User: The target is a Fis family transcriptional regulator from Glaciecola.

Target sequence: MNKTVKKLESNLVRALTVACEQAKLEVSGFEWLTHTAEYSNFPKSLLIRCIFDDDASLHKAKDSAHDLTIIRCIHKALLNAGILLQNPKKHVLFDTEQACEREHEGNWKKRIQTRH

Starting minibinder: NEQEEKEFVGLKKFSDAQLEARYADAERIIRDAEADTEEDPVERQIMIDMLHTYMRRVRNILIKRHQ

The two are predicted to dock like this:
């Protein structure tokens, strides 16, 4: 992995950690996030999966527009790290621990690889 | 303020050329957002405002470097 990609990866992880910590303070039921990226096509390839504890808490968040709150936390943190997204909404996916347990027996690696 | 400066420490590590490119990218993204009729106008404006704040901070870094 070349020096520039390592710096970008470190910069991205630090920014997403800040976003995650802020979003957990503001949005009930939000638990954690993870990302995938193809650095030959960055930042267009960046996907951030935001994980709620269950389907009900995710639905409640969407009903109160708190899903948009999470997207704004992410967007602000990425901007502060110099990572500009064309449309932040297209880079953020929502999911739940409950859905992963139901569909993939809690195996997030498998679930993320199937582009769920 | 001190919190905002702390949050933008990562930008100060970029070169002038990298900051100028990011400024230009932000301008392009704003133009694309203004032309997008499918997005909720309130959410579109929030994003545009965030990009303007970002551009102001990039410009301030560049100005301070050349004082």
């Amino acid at each position: 992995m070349n020096k520039t990609v390592k710096k970008l990866e470190s910069n991205l992880v630090r920014a997403l950690t800040v976003a995650c910590e802020q979003a957990k303070l503001e949005v009930s039921g939000f638990e954690w996030l993870t990302h995938t990226a193809e650095y030959s096509n960055f930042p267009k390839s960046l996907l951030i999966r935001c994980i709620f504890d269950d389907d009900a808490s995710l639905h409640k968040a969407k009903d109160s527009a708190h899903d948009l709150t999470i997207i704004r936390c992410i967007h602000k943190a990425l901007l502060n790290a110099g990572i500009l997204l064309q449309n932040p909404k297209k880079h953020v996916l929502f999911d739940t621990e409950q859905a992963c347990e139901r569909e993939h027996e809690g195996n997030w690696k498998k679930r993320i690889q199937t582009r769920h | 303020n001190e919190q905002e400066e702390k949050e933008f420490v990562g930008l100060k590590k970029f070169s002038d050329a990298q900051l100028e490119a990011r400024y230009a990218d932000a301008e392009r993204i704003i133009r694309d957002a203004e032309a997008d009729t499918e997005e909720d106008p309130v959410e579109r404006q929030i994003m545009i405002d965030m990009l303007h704040t970002y551009m102001r901070r990039v410009r301030n870094i560049l100005i301070k470097r050349h004082q």

Reply: All structures and outcomes here are a structural model's predictions, plausible but unconfirmed by measurement.

User: What does p.Leu51Trp do in the binder's third helix?

Reply: It ranks far lower than the starting design, which remains the current lead. Leu51 lightly touches target His75 and Leu79. With tryptophan, the model cannot place the binder reliably, so crowding by the large ring is only a plausible explanation.

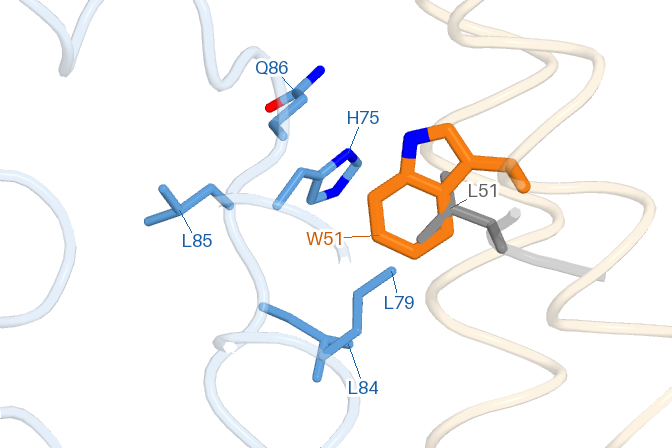
Binder p.Leu51Trp, with the old side chain gray, the new one orange, and target His75, Leu79, Leu84, Leu85 and Gln86 blue. Each close-up shows one of several predicted models, with close polar atoms joined by dashes; some don't hold up in repeat predictions, and the text doesn't count them.

User: And p.Glu7Arg, in the first helix?

Reply: Predicted binding is about the same, and the replacement is not kept. Glu7 forms a salt bridge with target Lys76, whereas arginine only grazes target Val18. Since even a charge reversal is tolerated, that bridge seems to contribute little.

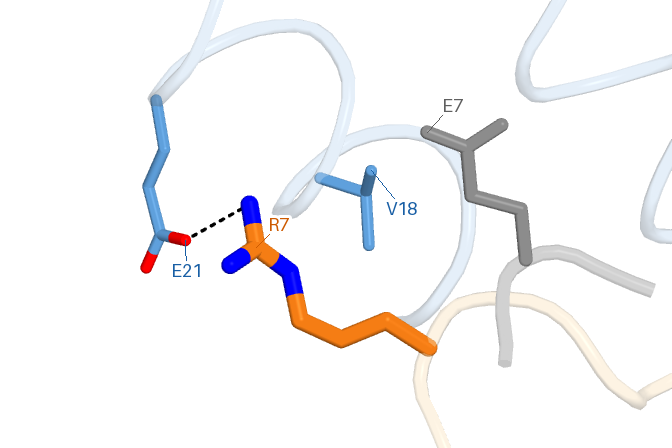
Binder p.Glu7Arg near target Val18 and Glu21, with the old binder laid onto the new pose.

User: What about p.Phe14Leu with p.Glu39Ala, both in loops?

Reply: The pair is predicted to impair binding and is dropped. Phe14 rests against target Ala81 and Gly82, while Glu39 pairs with target Lys89. The variant gives up both an aromatic face and a charge, and has no dependable pose to show which loss matters.

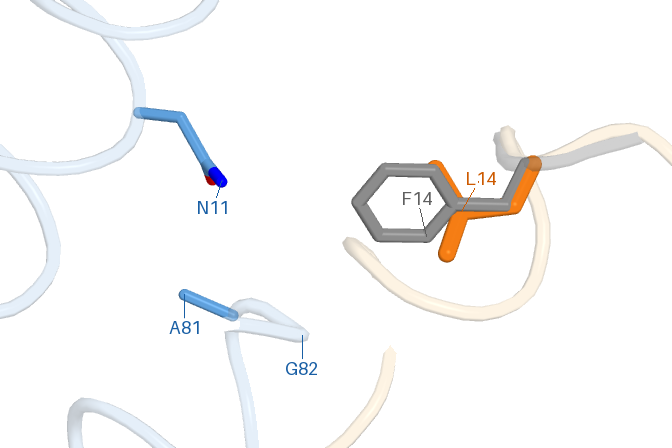
Binder p.Phe14Leu laid onto the earlier pose, beside target Asn11, Ala81 and Gly82.

User: How does p.Met50Phe fare in the third helix?

Reply: It ranks lower, so methionine stays. Met50 lies against His75, Lys76 and Leu79 on a target helix. A flexible chain may follow that surface better than a rigid ring, though the variant's placement is too uncertain to confirm this.

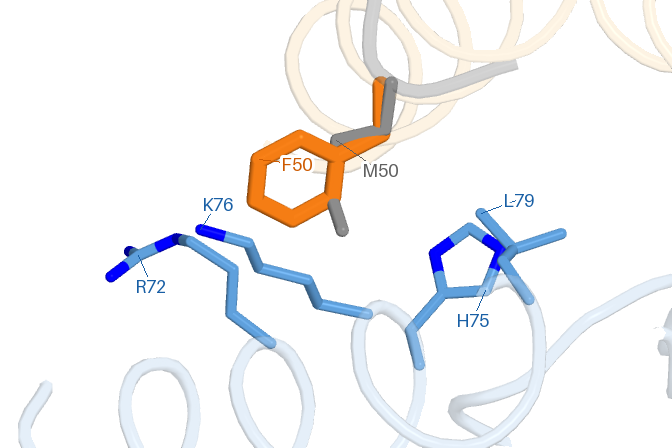
Binder p.Met50Phe with target Arg72, His75, Lys76 and Leu79.

User: What happens with p.Phe14Arg alone?

Reply: The variant is less likely to bind, by the model, and is set aside. No trustworthy pose emerges. Given the earlier leucine variant too, I infer that target Ala81 and Gly82 suit a flat, nonpolar ring, which can lie close against such small residues.

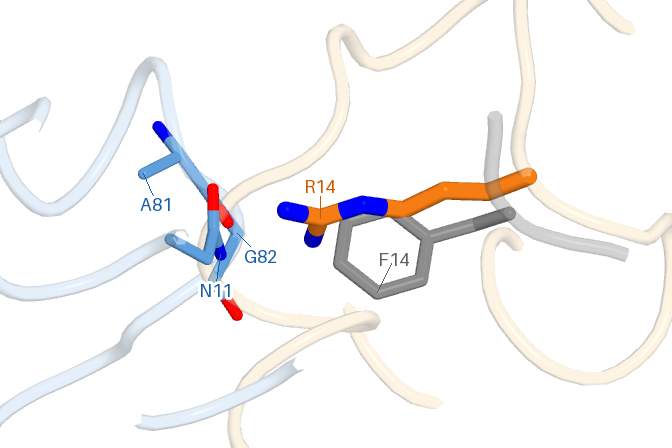
Binder p.Phe14Arg laid onto the earlier pose, beside target Asn11, Ala81 and Gly82.

User: And p.Leu11Glu in the first helix with p.Ala26Gln in the second?

Reply: Together they are computed to be strongly unfavorable, and neither is kept. Leu11 sits against target Asn80, and Ala26 just reaches target Leu84. Burying a charge or crowding in a longer polar chain could each be costly, but the variant has no reliable placement and the effects cannot be separated.

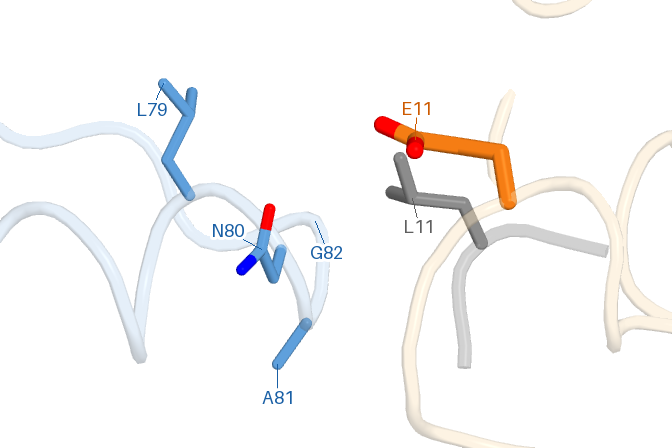
Binder p.Leu11Glu with target Leu79, Asn80, Ala81 and Gly82.

User: What does p.Leu11Val do?

Reply: It ranks about level with the current lead, which stands. Valine keeps the contact with target Asn80 and adds Ala81, suggesting that a smaller nonpolar residue serves here. Nearby, the salt bridge to target Lys76 passes from binder Glu7 to Glu4.

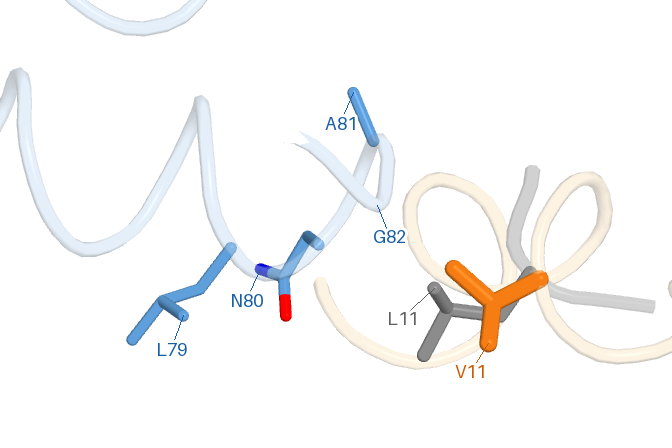
Binder p.Leu11Val with target Leu79, Asn80, Ala81 and Gly82.

User: What if p.Leu11Val comes with p.Arg22Ala, in the second helix?

Reply: Predicted binding is again essentially unchanged, and neither is adopted. Arg22 hydrogen-bonds to the backbone of target Gly82 and leans on Gly82 and Leu84. Alanine only skims Leu84, and Val11's contacts are faint too. New hydrogen bonds from binder Glu7 and Arg57 to target Asn80 may compensate.

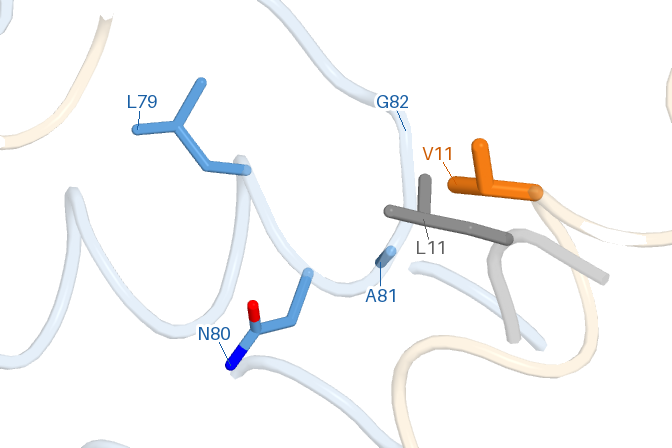
Binder p.Leu11Val in the paired variant, beside target Leu79 through Gly82.

User: How about p.Val9Gly in the first helix with p.Met47Lys in the third?

Reply: This pair is predicted to improve binding and becomes the current lead. Val9 has no stable contact, while glycine brushes target Arg14. Met47 rests on target Pro88, whereas lysine lightly touches His75, Gln86, Asn87 and Pro88, a largely polar patch that may suit it. Binder Arg57 gains a hydrogen bond to target Asn80, and binder Glu7 loses its salt bridge. Neither replacement can be credited alone.

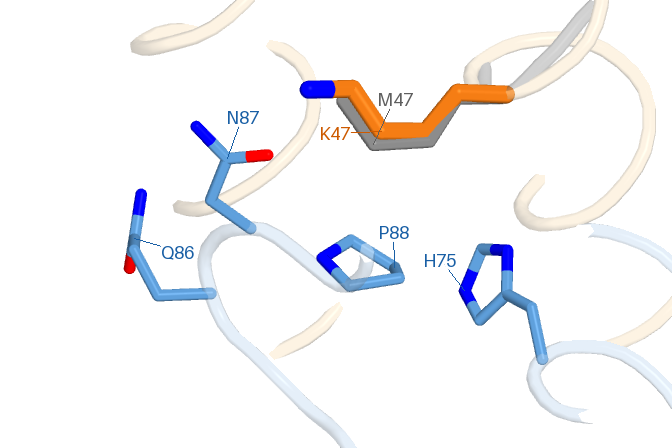
Binder p.Met47Lys with target His75, Gln86, Asn87 and Pro88.

User: On that background, what does p.Arg22Lys do?

Reply: It ranks higher and is carried forward. Lysine preserves the packing and backbone hydrogen bond at target Gly82 but no longer lies against Leu84. Its amine is a suitable donor for a backbone carbonyl, yet the contacts do not explain its advantage over arginine.

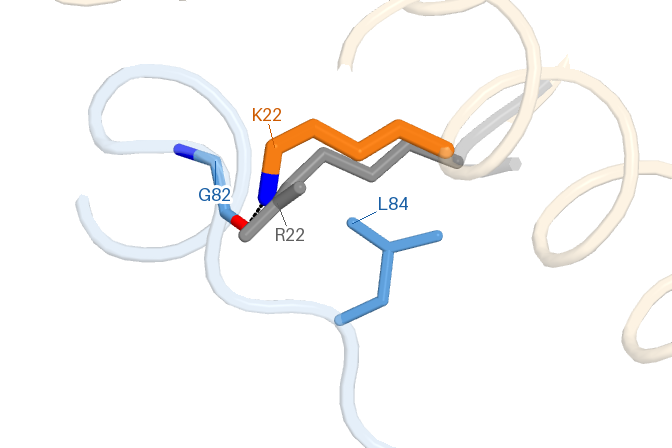
Binder p.Arg22Lys with target Gly82 and Leu84.

User: And p.Lys13Ile in the first helix with p.Arg28Val in the second?

Reply: The variant is predicted to bind far worse and is discarded. Lys13 hydrogen-bonds to target Asn11, despite the like charge of target Arg14 nearby, and Arg28 hydrogen-bonds to target Gln86. Neither nonpolar substitute holds a contact. Losing one or both bonds probably outweighs the new packing of binder Lys47 against target His75.

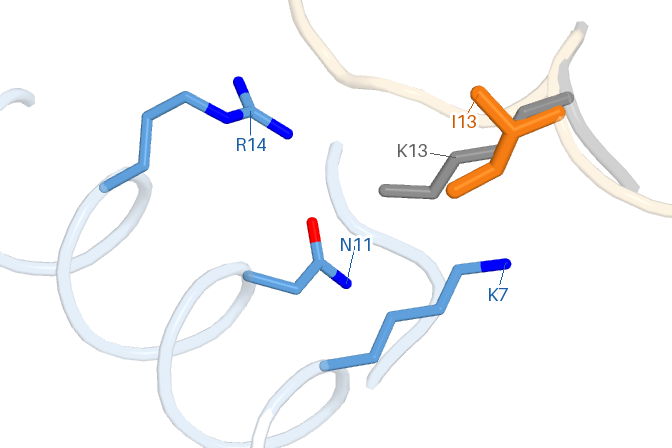
Binder p.Lys13Ile with target Lys7, Asn11 and Arg14.

User: What is the effect of p.Glu7Asp?

Reply: It is computed to be roughly neutral, so the current lead holds. Glu7 now only grazes target Asn80, and the shorter aspartate makes no lasting contact, so little appears to be at stake.

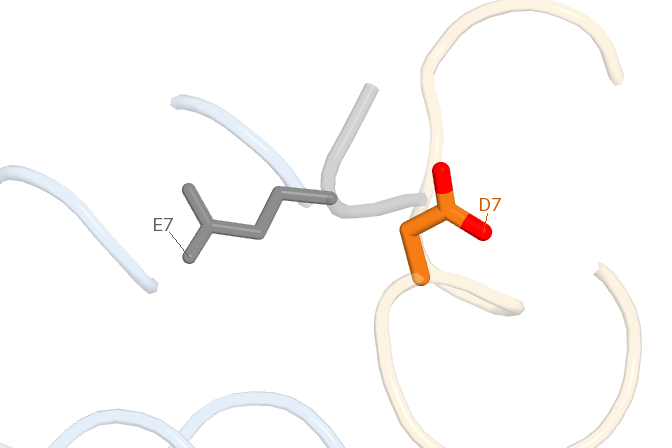
Binder p.Glu7Asp, with the old binder laid onto the new pose and no target residue close enough to draw.

User: What about p.Tyr54Phe, in the third helix?

Reply: This variant is more likely to bind, by the model, and becomes the current lead. Both rings nestle against target Leu79 and Leu84. Removing the hydroxyl plausibly avoids holding a polar group against those oily side chains. Binder Lys22 also settles onto target Leu84, and binder Lys47 onto target His75.

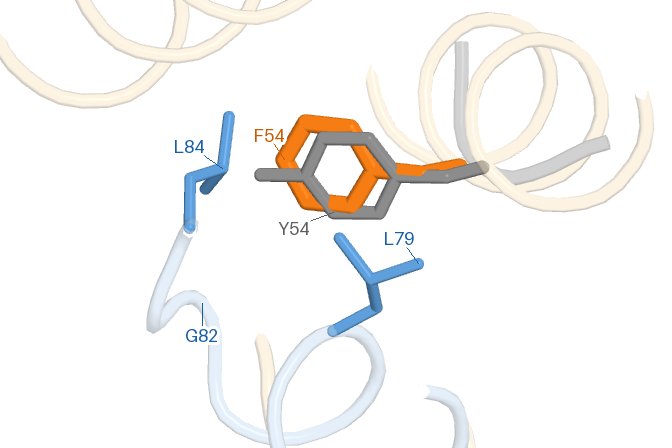
Binder p.Tyr54Phe with target Leu79, Gly82 and Leu84.

User: With Phe54 in place, how does p.Glu7Asp fare?

Reply: The ranking hardly moves, and glutamate stays. Neither acid engages the target steadily in this background, which fits the lack of an effect.

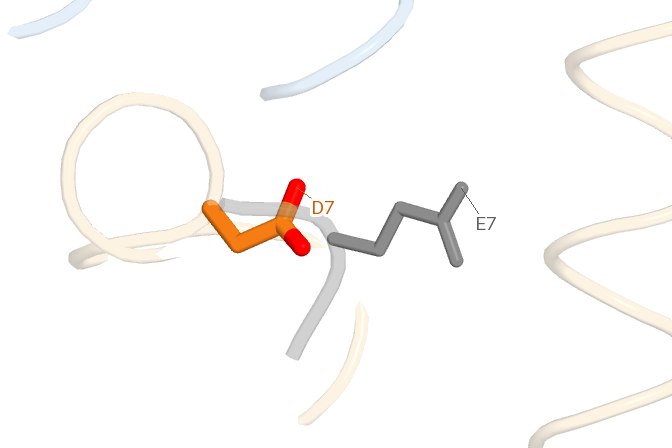
Binder p.Glu7Asp, with no target residue near enough to show.

User: And p.Glu7Asp together with p.Arg57Met, in the third helix?

Reply: The combination is predicted to bind better, and both join the current lead. Methionine gives up Arg57's hydrogen bond to target Asn80 and makes no stable contact. However, Asn80 now bonds to the backbone of binder Gly9, binder Phe8 lies against target Lys76 and Asn80, and Asp7 forms a salt bridge with Lys76. Binder Glu43 loses its bridge to target Arg72.

Because aspartate alone changes little, the gain seems to need p.Arg57Met, acting alone or with Asp7. Removing arginine may free Asn80 for the binder's first helix.

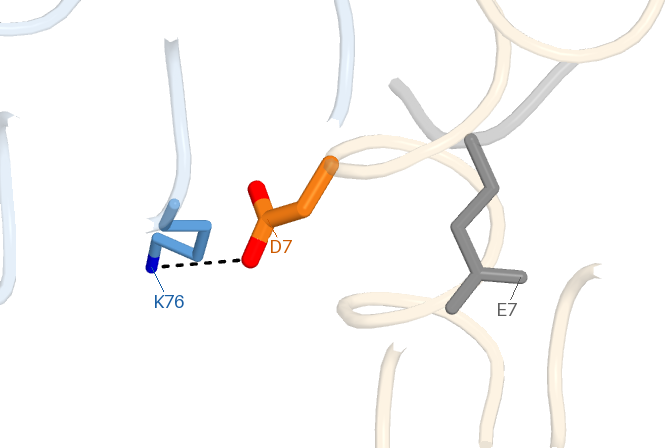
Binder p.Glu7Asp beside target Lys76, with the old binder laid onto the new pose.

User: What do p.Gly9His and, in the second helix, p.Asp25Met do together?

Reply: They leave predicted binding about where it is and are not retained. Histidine keeps the bond to target Asn80, which uses the binder's backbone. Methionine presses on target Leu84, which Asp25 only skims, but binder Arg28 loses its hydrogen bond to target Gln86. The gain and loss may cancel.

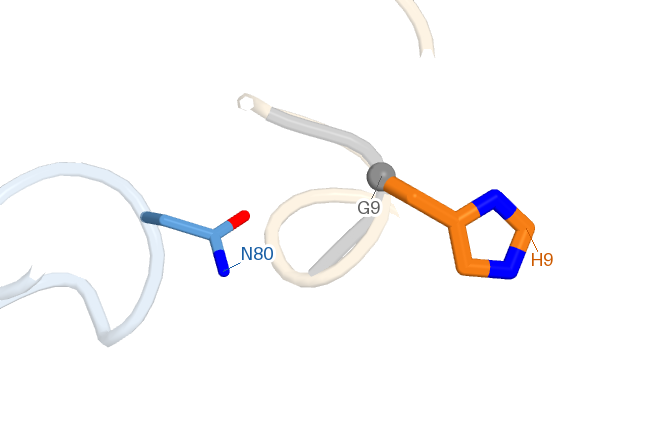
Binder p.Gly9His with target Asn80.

User: How about p.Lys47Ile with p.Phe54Leu, both in the third helix?

Reply: This variant ranks lower, leaving the current lead in place. Isoleucine adds target His75 to the Pro88 contact, and leucine still meets target Leu79 and Leu84. Binder Phe8 and Leu11 lose their packing around target Asn80, although Phe8 gains a backbone bond there and binder Glu39 gains polar links to target Asn87 and Lys89. Leucine may fill the space less fully than a ring, but either replacement could be responsible.

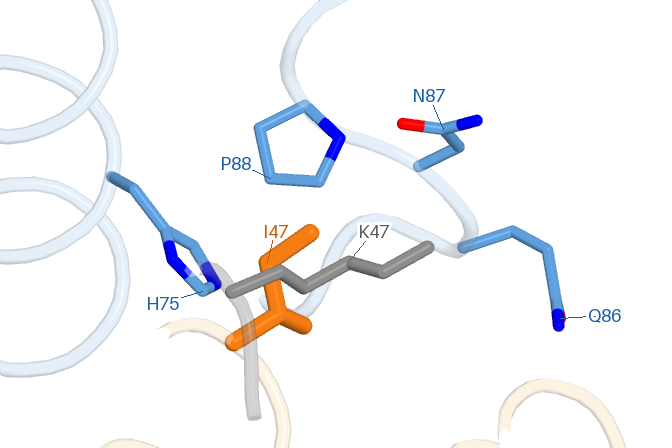
Binder p.Lys47Ile with target His75, Gln86, Asn87 and Pro88.

User: Which design ranks highest overall?

Reply: It is the current lead, which ranks far higher than the start and carries p.Glu7Asp, p.Val9Gly, p.Arg22Lys, p.Met47Lys, p.Tyr54Phe and p.Arg57Met. Its interface is modelled with confidence.

Its sequence: NEQEEKDFGGLKKFSDAQLEAKYADAERIIRDAEADTEEDPVERQIKIDMLHTFMRMVRNILIKRHQ

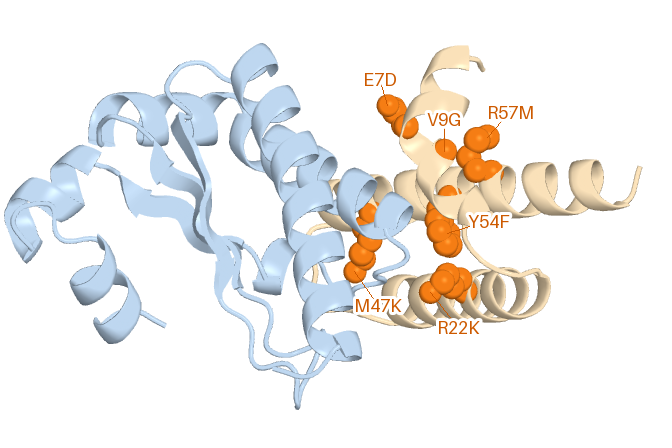
The whole final complex, with the target pale blue, the binder pale orange and side chains that differ from the start as orange spheres.

User: What does this target want from a binder?

Reply: The predictions favor a nonpolar center of well-matched size. Binder Met50, Leu51 and Phe54 cover the surface around target His75, Leu79 and Leu84, with phenylalanine preferred to tyrosine at 54. Beside them, the model favors binder Phe14 over target Ala81 and Gly82, and accepts leucine or valine at binder position 11.

Around that center, the predictions favor hydrogen-bonding side chains: binder Lys13 to target Asn11, binder Lys22 to the target Gly82 backbone, and binder Arg28 and Asp32 to target Gln86. In the binder, Gly9 with Lys47 and Asp7 with Met57 are supported only as pairs, the latter accompanying closer contact between the first helix and target Lys76 and Asn80.

The predictions argue against large rings at binder positions 50 and 51, and against arginine at 14. They also disfavor four binder combinations whose members are untested alone: Leu14 with Ala39, Ile47 with Leu54 and, more strongly, polar Glu11 with Gln26 and nonpolar Ile13 with Val28.